# A nanobody against a secreted Streptomyces protein

The target, a secreted Streptomyces protein or possibly one domain of it: MTAEWYVLIEEDTLKTENPDGVEVQLHRWMLVGMHHIGQDQAEAIAAAEDAALHYIPGVLARRARPGDEPARHVYLAQDGAWVALVRQRYRECHIRVTTARLVHSQEEKEAPPKSLKEKFRSLLEDPSPPVQPWTWTPPDKPE

The starting nanobody: EVQLVESGGGVVQPGGSLRLSCVASRIIGRIKSMAWYRQTPGNQRDWLATILATGVTVYADSVKGRFTVSRDNAKNTVYLQMNSLRPEDTALYYCRDLSSGYWGQGTLVTVSS

Folding the sequences together gives this model.
């Protein structure tokens, strides 16, 4: 199968949370862009560099004024990822841009709604155990 | 109108060298990210090397150490220096502007004794 290449953009943003009335600031890497490029890896790599050079994080873009140009340092890591520090008006944001192949895609399916007959029968029967959420467990090691 | 013109192909003996050129027209504007590909009959075009807008170069494993991509911004030209050529390098060589997607017409390289 021919590979489908994407450009992925992640931002390091500060998120304020207030558990139990205590304000904390957390760094969260958010996947903010998944841009389809096509089957040509070279094209995807060029697009990733273009994003690293030009993408403006939302936290900075919302505060931009006409004529602003942010300070920017762009690094190419040995593993091929672009890492950029973007700074404007005393705010900074780190971004990470990578190329990736899409290897699996599955659309959401909702279970069909129960019919009125099925809903009524469920009320008359003993409740079944709740459906367990999906969990992942490491495979057992062979001994 | 022709946007990219490759040149420098020809016949060379195994172990020889060639330098290909790709001149970008003013319609392309200032070159940014450019790549070289090659194609043999009945096969898809294979990517060989890229020079990115920043000057960073990336190579396919099959040509690392033998091929070097470079550019001359004053001439709006990208080069592919090919050394230690093998008969398997015989192909039609294309340049491509990765920003616009335009392809050149190709230049033929034949490596034969």
């Amino acid at each position: 199968m021919t590979a489908e290449w994407y450009v992925l953009i992640e931002e390091d943003t500060l998120k304020t949370e207030n558990p139990d009335g205590v304000e904390v600031q957390l760094h969260r890497w958010m996947l903010v862009g998944m841009h389809h490029i096509g089957q040509d890896q070279a094209e995807a790599i060029a697009a990733a560099e273009d994003a690293a050079l030009h993408y403006i994080p939302g936290v900075l873009a919302r505060r931009a004024r006409p004529g602003d140009e942010p300070a920017r340092h762009v690094y190419l890591a040995q593993d091929g990822a672009w890492v950029a520090l973007v700074r404007q008006r005393y705010r900074e944001c780190h971004i990470r841009v990578t190329t990736a192949r899409l290897v699996h895609s599955q659309e959401e399916k909702e279970a069909p709604p129960k019919s009125l007959k099925e809903k009524f029968r469920s009320l008359l029967e003993d409740p079944s155990p709740p459906v367990q959420p999906w969990t992942w467990t490491p495979p057992d090691k062979p001994e | 109108e022709v946007q990219l013109v490759e040149s420098g192909g020809g016949v060379v003996q195994p172990g020889g060298s060639l330098r290909l050129s790709c001149v970008a027209s003013r319609i392309i504007g200032r070159i940014k990210s450019m790549a070289w590909y090659r194609q043999t009959p009945g096969n898809q075009r294979d990517w060989l090397a890229t020079i990115l807008a920043t000057g960073v170069t990336v190579y396919a494993d099959s040509v690392k150490g033998r091929f070097t991509v470079s550019r001359d911004n004053a001439k709006n030209t990208v080069y592919l220096q090919m050394n230690s050529l093998r008969p398997e390098d015989t192909a039609l060589y294309y340049c491509r502007d990765l920003s616009s997607g335009y392809w050149g017409q190709g230049t033929l390289v034949t490596v034969s004794s």

The site lay along a helical stretch of the target, from Ala42 to His54, with Asp40 in a nearby loop and Leu76 and Trp82 on strands. The nanobody's CDR2 covered Ile45, Ala46, Glu49 and Leu53 and reached the strands. CDR3 met Asp40, Ala42, Glu43 and Ala46, helped by framework residues Tyr37 and Trp47. Numbering is sequential along each chain and follows no antibody scheme.

All structures and binding outcomes here were computed, and none was measured. Each design was made from, and compared with, the best one so far, called the parent sequence. Mutations are always in the nanobody.

## CDR2 and the hydrophobic patch

The first design was Val56Ile, at a CDR2 valine that rested against the target's Leu76. We'd expect this variant to bind more strongly than the starting sequence. Isoleucine kept Leu76 and also reached Trp82, its extra carbon probably burying more nonpolar surface. It became the parent sequence.

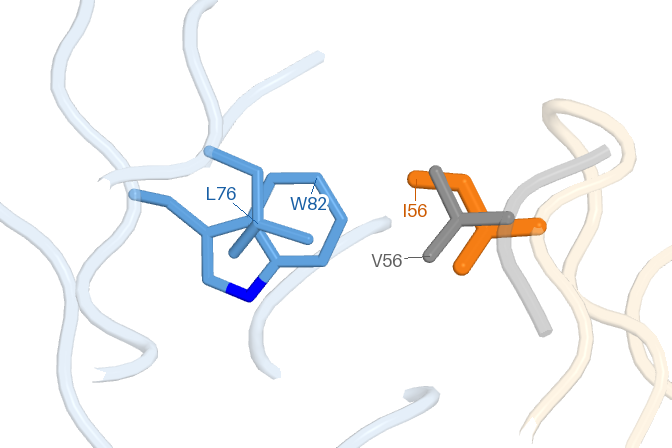
Val56Ile beside Leu76 and Trp82, with the old side chain in gray, the new one in orange and target residues in blue. Here and below, any dashes link polar atoms that lie close in one sampled model; the text counts only contacts that most of the models share.

Leu52Ser replaced a leucine nestled among the target's Ile45, Ala46, Glu49 and Trp82. Predicted affinity fell sharply relative to the parent sequence. The nanobody could no longer be placed reliably, perhaps because a small polar side chain left this largely hydrophobic patch uncovered.

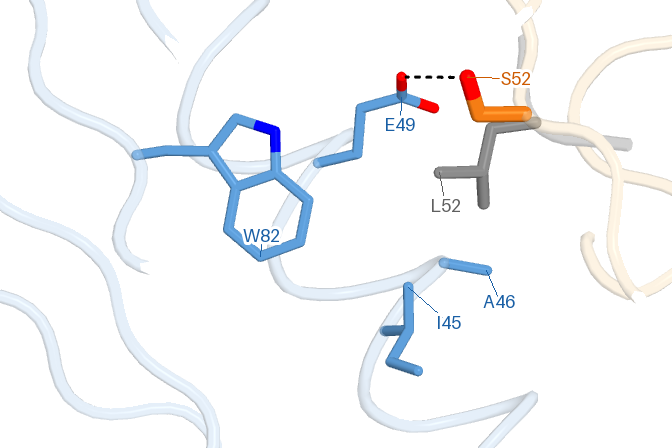
Leu52Ser with target residues Ile45, Ala46, Glu49 and Trp82.

Leu52Trp put a large aromatic in place of the same leucine. This design likely ranked far below the parent sequence as a binder. Again no dependable binding mode emerged. Hydrophobicity alone seemed insufficient, and the indole was probably too bulky for the space.

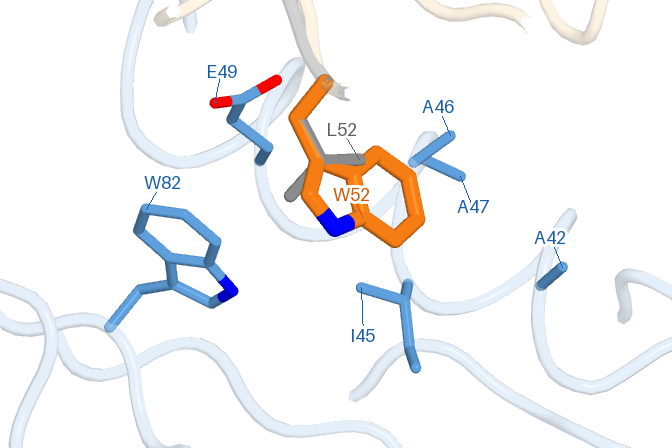
Leu52Trp laid onto the parent sequence's pose, near target residues Ile45, Ala46, Glu49 and Trp82.

## CDR3 and CDR2 along the helix

In CDR3, Leu98Phe changed a residue lying over the target's Ala42 and Ala46. The computed strength of binding grew. Phenylalanine retained both alanines and added Glu43. Alanines leave a helix surface shallow and open, which plausibly suited a flat ring. The mutation was carried forward.

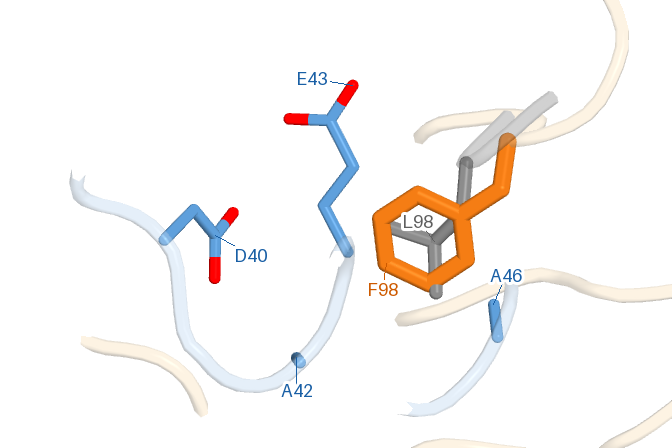
Leu98Phe with target residues Asp40, Ala42, Glu43 and Ala46.

Thr54Asn/Phe98Trp enlarged that ring and replaced a CDR2 threonine that touched the target's Leu53 and hydrogen-bonded to Glu49 through both backbone and side chain. We'd expect much weaker binding than the parent sequence's. The complex had no well-defined arrangement, and either mutation, or both, could have been responsible.

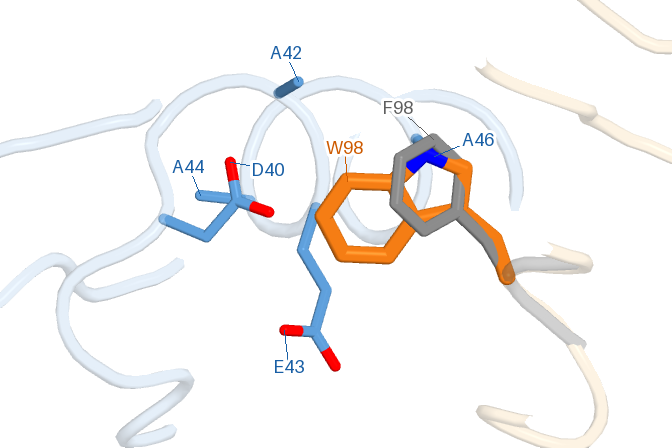
Phe98Trp from the double mutant, laid onto the parent sequence's pose near target residues Ala42, Glu43 and Ala46.

Leu52Thr returned to the leucine seated against Ile45, Ala46, Glu49 and Trp82. Modelled affinity decreased greatly. Threonine hydrogen-bonded to Glu49 but touched none of the other residues. The nanobody's Ile56 lost Trp82, and its Ser33 lost a hydrogen bond to Glu49, although Ser33 picked up Ala46 and Val58 met Ile45. Together with serine and tryptophan, this suggested that position 52 needed both leucine's size and its nonpolar character.

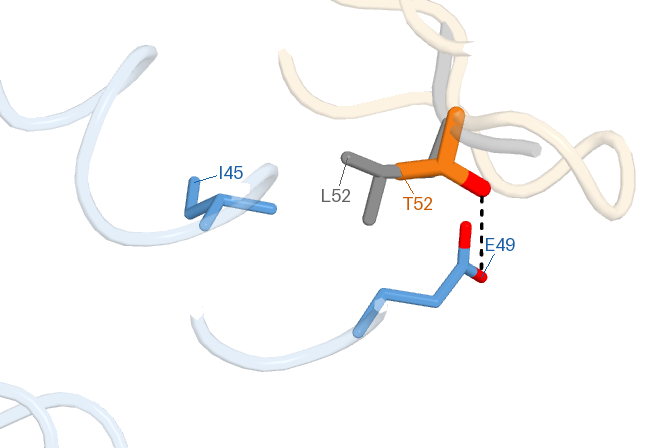
Leu52Thr near target residues Ile45 and Glu49, with the old binder laid onto the new pose.

Thr54Ala trimmed the threonine that held Glu49 and leaned on Leu53. The design was predicted to rank below the parent sequence. Only the backbone hydrogen bond to Glu49 survived, so the cost probably reflected the missing hydroxyl and the lost packing.

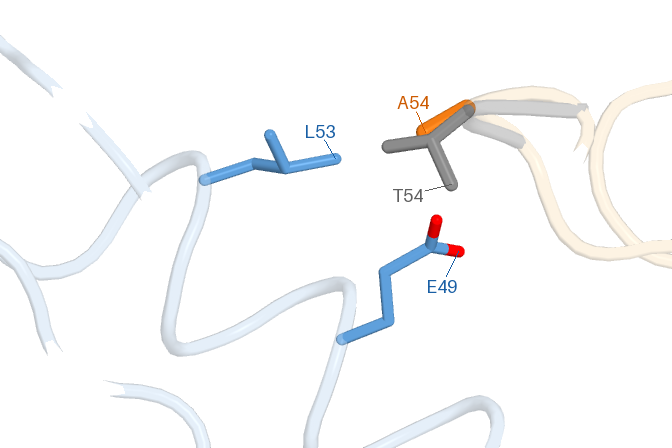
Thr54Ala with target residues Glu49 and Leu53.

## CDR1 and CDR2 around Glu49 and His54

Ser33Pro/Ala53Glu changed a CDR1 serine and a CDR2 alanine, both hydrogen-bonded to the target's Glu49, the alanine through its backbone. Predicted binding strengthened, and the pair entered the parent sequence. Pro33 gave up the serine's bond and sat against Ala46. Glu53 kept the backbone bond, touched Leu53 and hydrogen-bonded to His54. The nanobody's unchanged Arg30 also engaged, forming a salt bridge with Asp50 and both bonding to and lying against His54. This network may have outweighed placing Glu53 near the like charges of Glu49 and Asp50, but neither mutation could be credited alone.

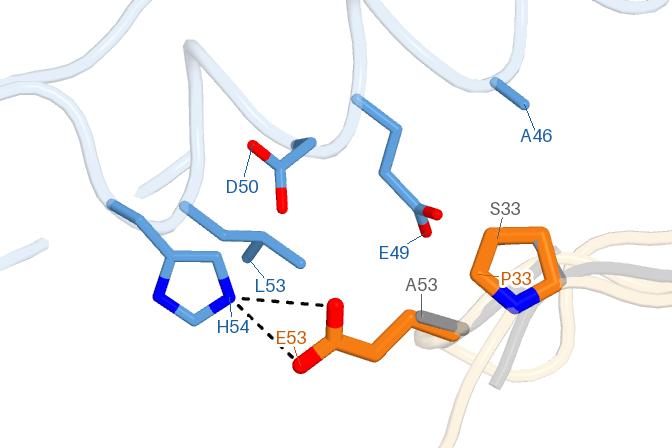
Ser33Pro/Ala53Glu with target residues Ala46, Glu49, Asp50, Leu53 and His54.

Pro33Leu replaced the proline now resting on Ala46. We'd expect this variant to bind far more weakly than the parent sequence. Its position on the target was uncertain. Since both serine and proline had been accommodated, leucine may simply have been too large so close to the helix.

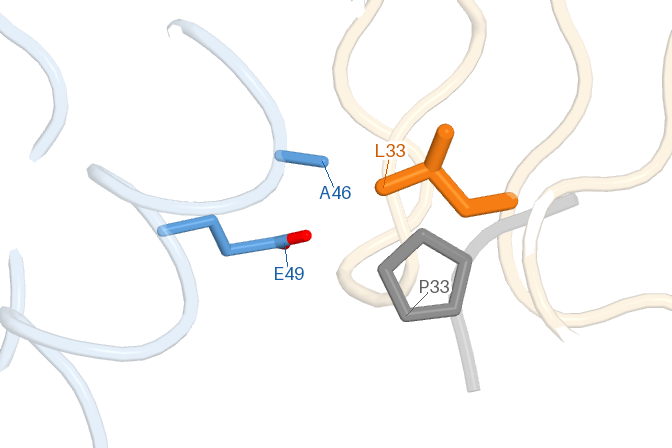
Pro33Leu with target residues Ala46 and Glu49.

Thr54His put an imidazole where threonine contacted Glu49 and Leu53. Computed affinity dropped steeply, and no trustworthy complex formed. Histidine can donate a hydrogen bond, but its ring probably could not do so from the snug position that threonine occupied.

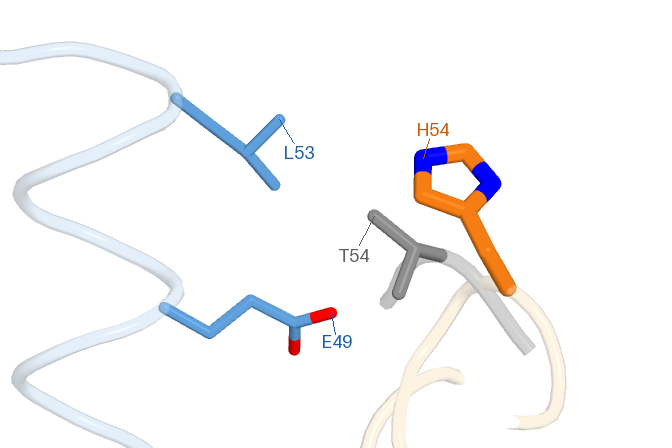
Thr54His with target residues Glu49 and Leu53.

Arg30Asn shortened the CDR1 arginine that spanned the target's Asp50 and His54. This design likely ranked below the parent sequence. Asparagine made no lasting contact with the target, presumably lacking both the reach and the charge.

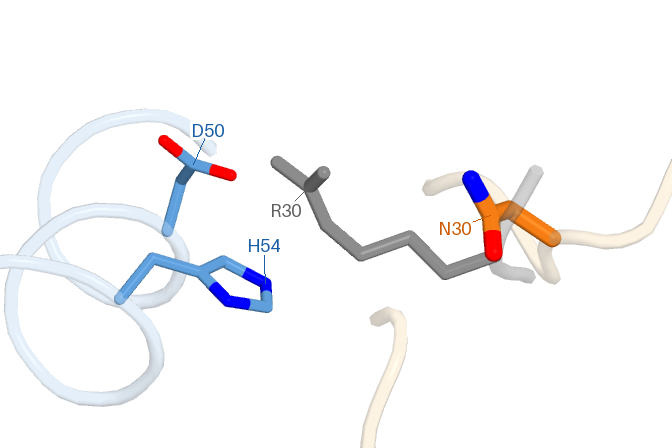
Arg30Asn with target residues Asp50 and His54.

Arg30Lys kept a positive charge at that same Asp50 and His54 contact. The modelled strength of binding shrank. Lysine hydrogen-bonded to His54 but made no salt bridge, and the nanobody's Glu53 lost its own bond to His54. Arginine's broad guanidinium group apparently organized this corner in a way that a single amine could not.

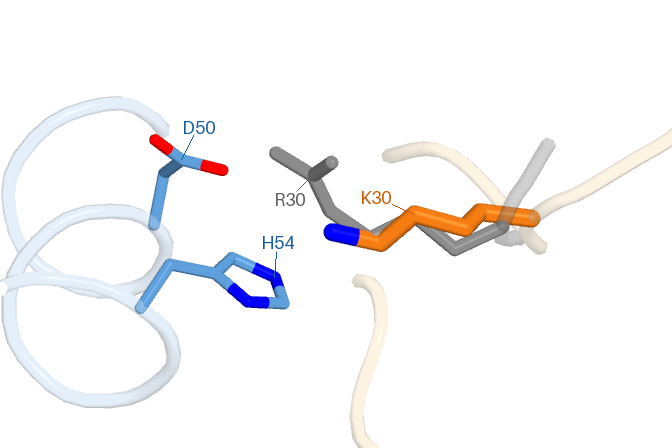
Arg30Lys with target residues Asp50 and His54.

## The Asp40 end and the rest of the helix face

Phe98Val removed the ring covering Ala42, Glu43 and Ala46. We'd expect binding much weaker than the parent sequence's. Valine still touched Glu43 and Ala46 but not Ala42. The nanobody's Val58 met Ile45 and Arg96 leaned on Glu43, while Glu53 lost its bond to His54. The order of phenylalanine, leucine and valine suggested that covering this shallow surface mattered.

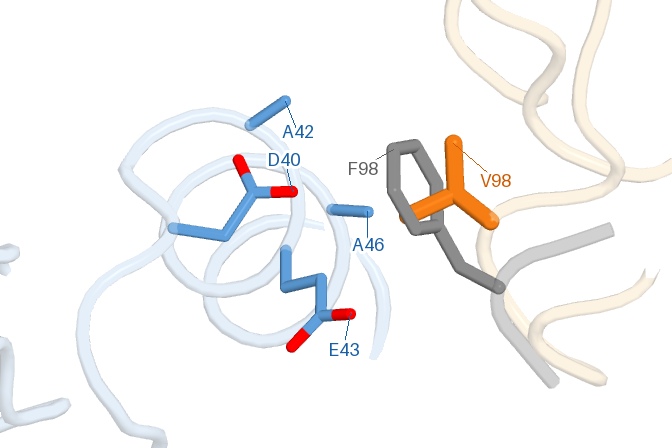
Phe98Val with target residues Asp40, Ala42, Glu43 and Ala46.

Arg96Val replaced the CDR3 arginine salt-bridged to the target's Asp40 and Glu43. Predicted affinity decreased. Valine had no persistent partner on the target, and the loss of charge pairing was the likely cause.

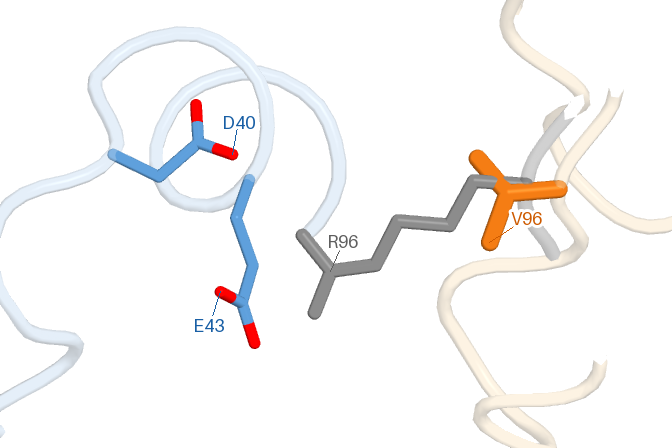
Arg96Val with target residues Asp40 and Glu43.

Arg30Tyr offered an aromatic ring in place of the arginine bound to Asp50 and His54. The design likely ranked far below the parent sequence. Tyrosine did not settle against the target, and Glu53 again lost its bond to His54. The contacts did not explain why it fared worse than asparagine.

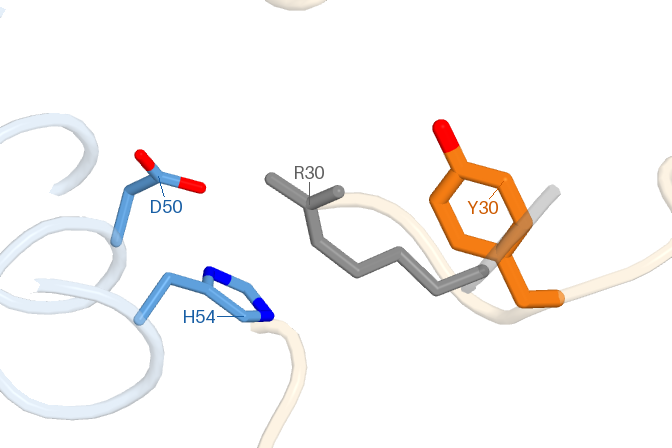
Arg30Tyr with target residues Asp50 and His54.

Glu53Arg/Phe98Glu reversed the charge of the glutamate touching Glu49, Leu53 and His54, and put an acid in place of the ring over Ala42, Glu43 and Ala46. The computed strength of binding fell greatly, with no reliable docking. Glu98 may have been repelled by Asp40 and Glu43, and Arg53 may have disturbed the nanobody's Arg30, but their effects could not be separated.

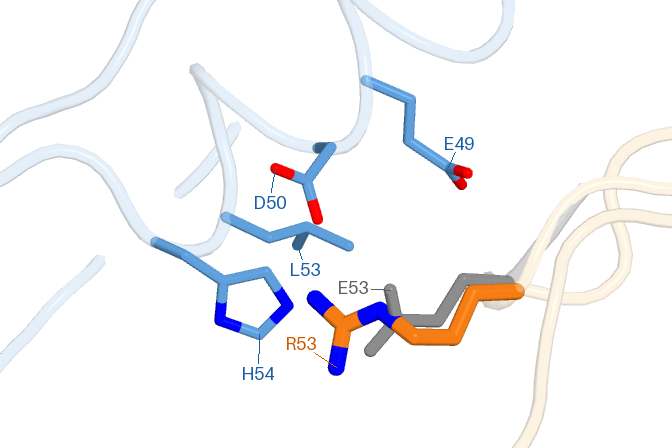
Glu53Arg from the double mutant, laid onto the parent sequence's pose near target residues Glu49, Asp50, Leu53 and His54.

Pro33Gly/Thr54Lys changed the proline on Ala46 and the threonine on Glu49 and Leu53. We'd expect far weaker binding than the parent sequence's. The nanobody's placement was unresolved. Glycine might have loosened CDR1, or lysine might have been too long for position 54 despite the nearby acid.

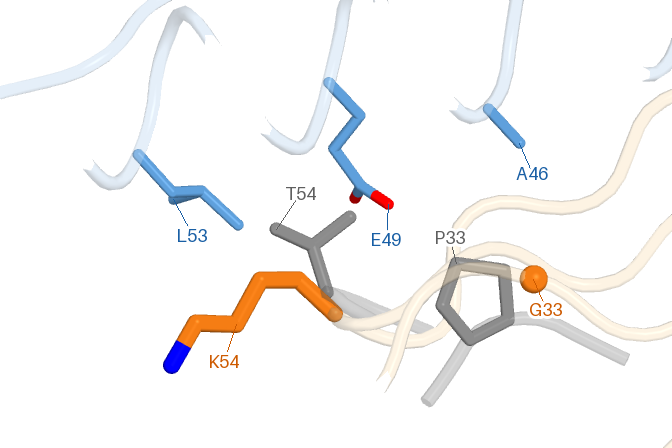
Pro33Gly/Thr54Lys with target residues Ala46, Glu49 and Leu53.

Arg96Ile/Phe98His altered both the arginine paired with Asp40 and Glu43 and the ring over Ala42, Glu43 and Ala46. Modelled affinity decreased sharply. Ile96 made no stable contact, and His98 kept Ala42 and Glu43 but lost Ala46, while the nanobody's Val58 touched Ile45. The missing salt bridges and the smaller, more polar ring could both have contributed.

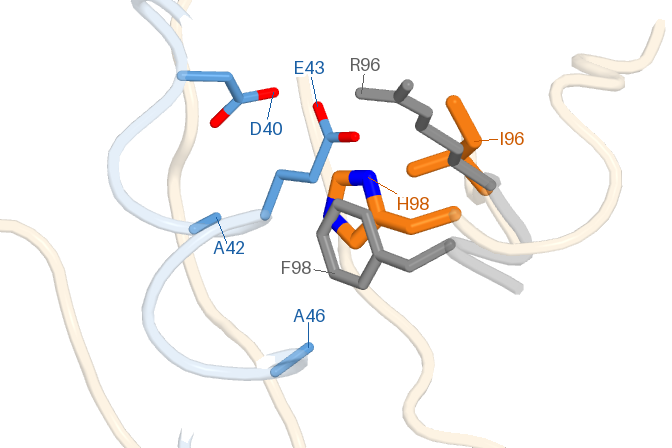
Arg96Ile/Phe98His with target residues Asp40, Ala42, Glu43 and Ala46.

## The whole interface

The best design overall carried Ser33Pro/Ala53Glu/Val56Ile/Leu98Phe. It was predicted to bind far better than the starting nanobody, although confidence in its interface was only moderate.

Its sequence: EVQLVESGGGVVQPGGSLRLSCVASRIIGRIKPMAWYRQTPGNQRDWLATILETGITVYADSVKGRFTVSRDNAKNTVYLQMNSLRPEDTALYYCRDFSSGYWGQGTLVTVSS

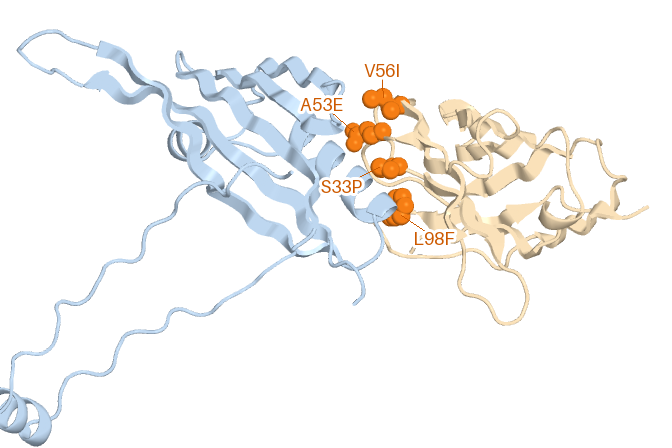
The final complex, with the target in pale blue, the nanobody in pale orange and side chains that differ from the start as orange spheres.

## What the target wants

The predictions favored a closely fitted nonpolar centre. In the nanobody, that meant leucine at 52 against the target's Ile45, Ala46 and Trp82, isoleucine at 56 reaching Leu76 and Trp82, and phenylalanine at 98 over Ala42 and Ala46. Threonine at 54 supplied a compact hydrogen-bond donor for Glu49.

At the acidic flanks, they favored arginine at 96 for Asp40 and Glu43, and at 30 for Asp50 and His54, where even lysine fell short. Pro33 and Glu53 were favored as a pair. Framework residues Tyr37 and Trp47 contacted the target's Asp40 and Ala42 but were never varied.

The predictions argued against small polar residues or tryptophan at 52, alanine or histidine at 54, leucine at 33, valine at 98, and giving up either arginine. Around the centre, shape appeared to matter as much as chemistry, and a new hydrogen bond did not make up for lost hydrophobic packing.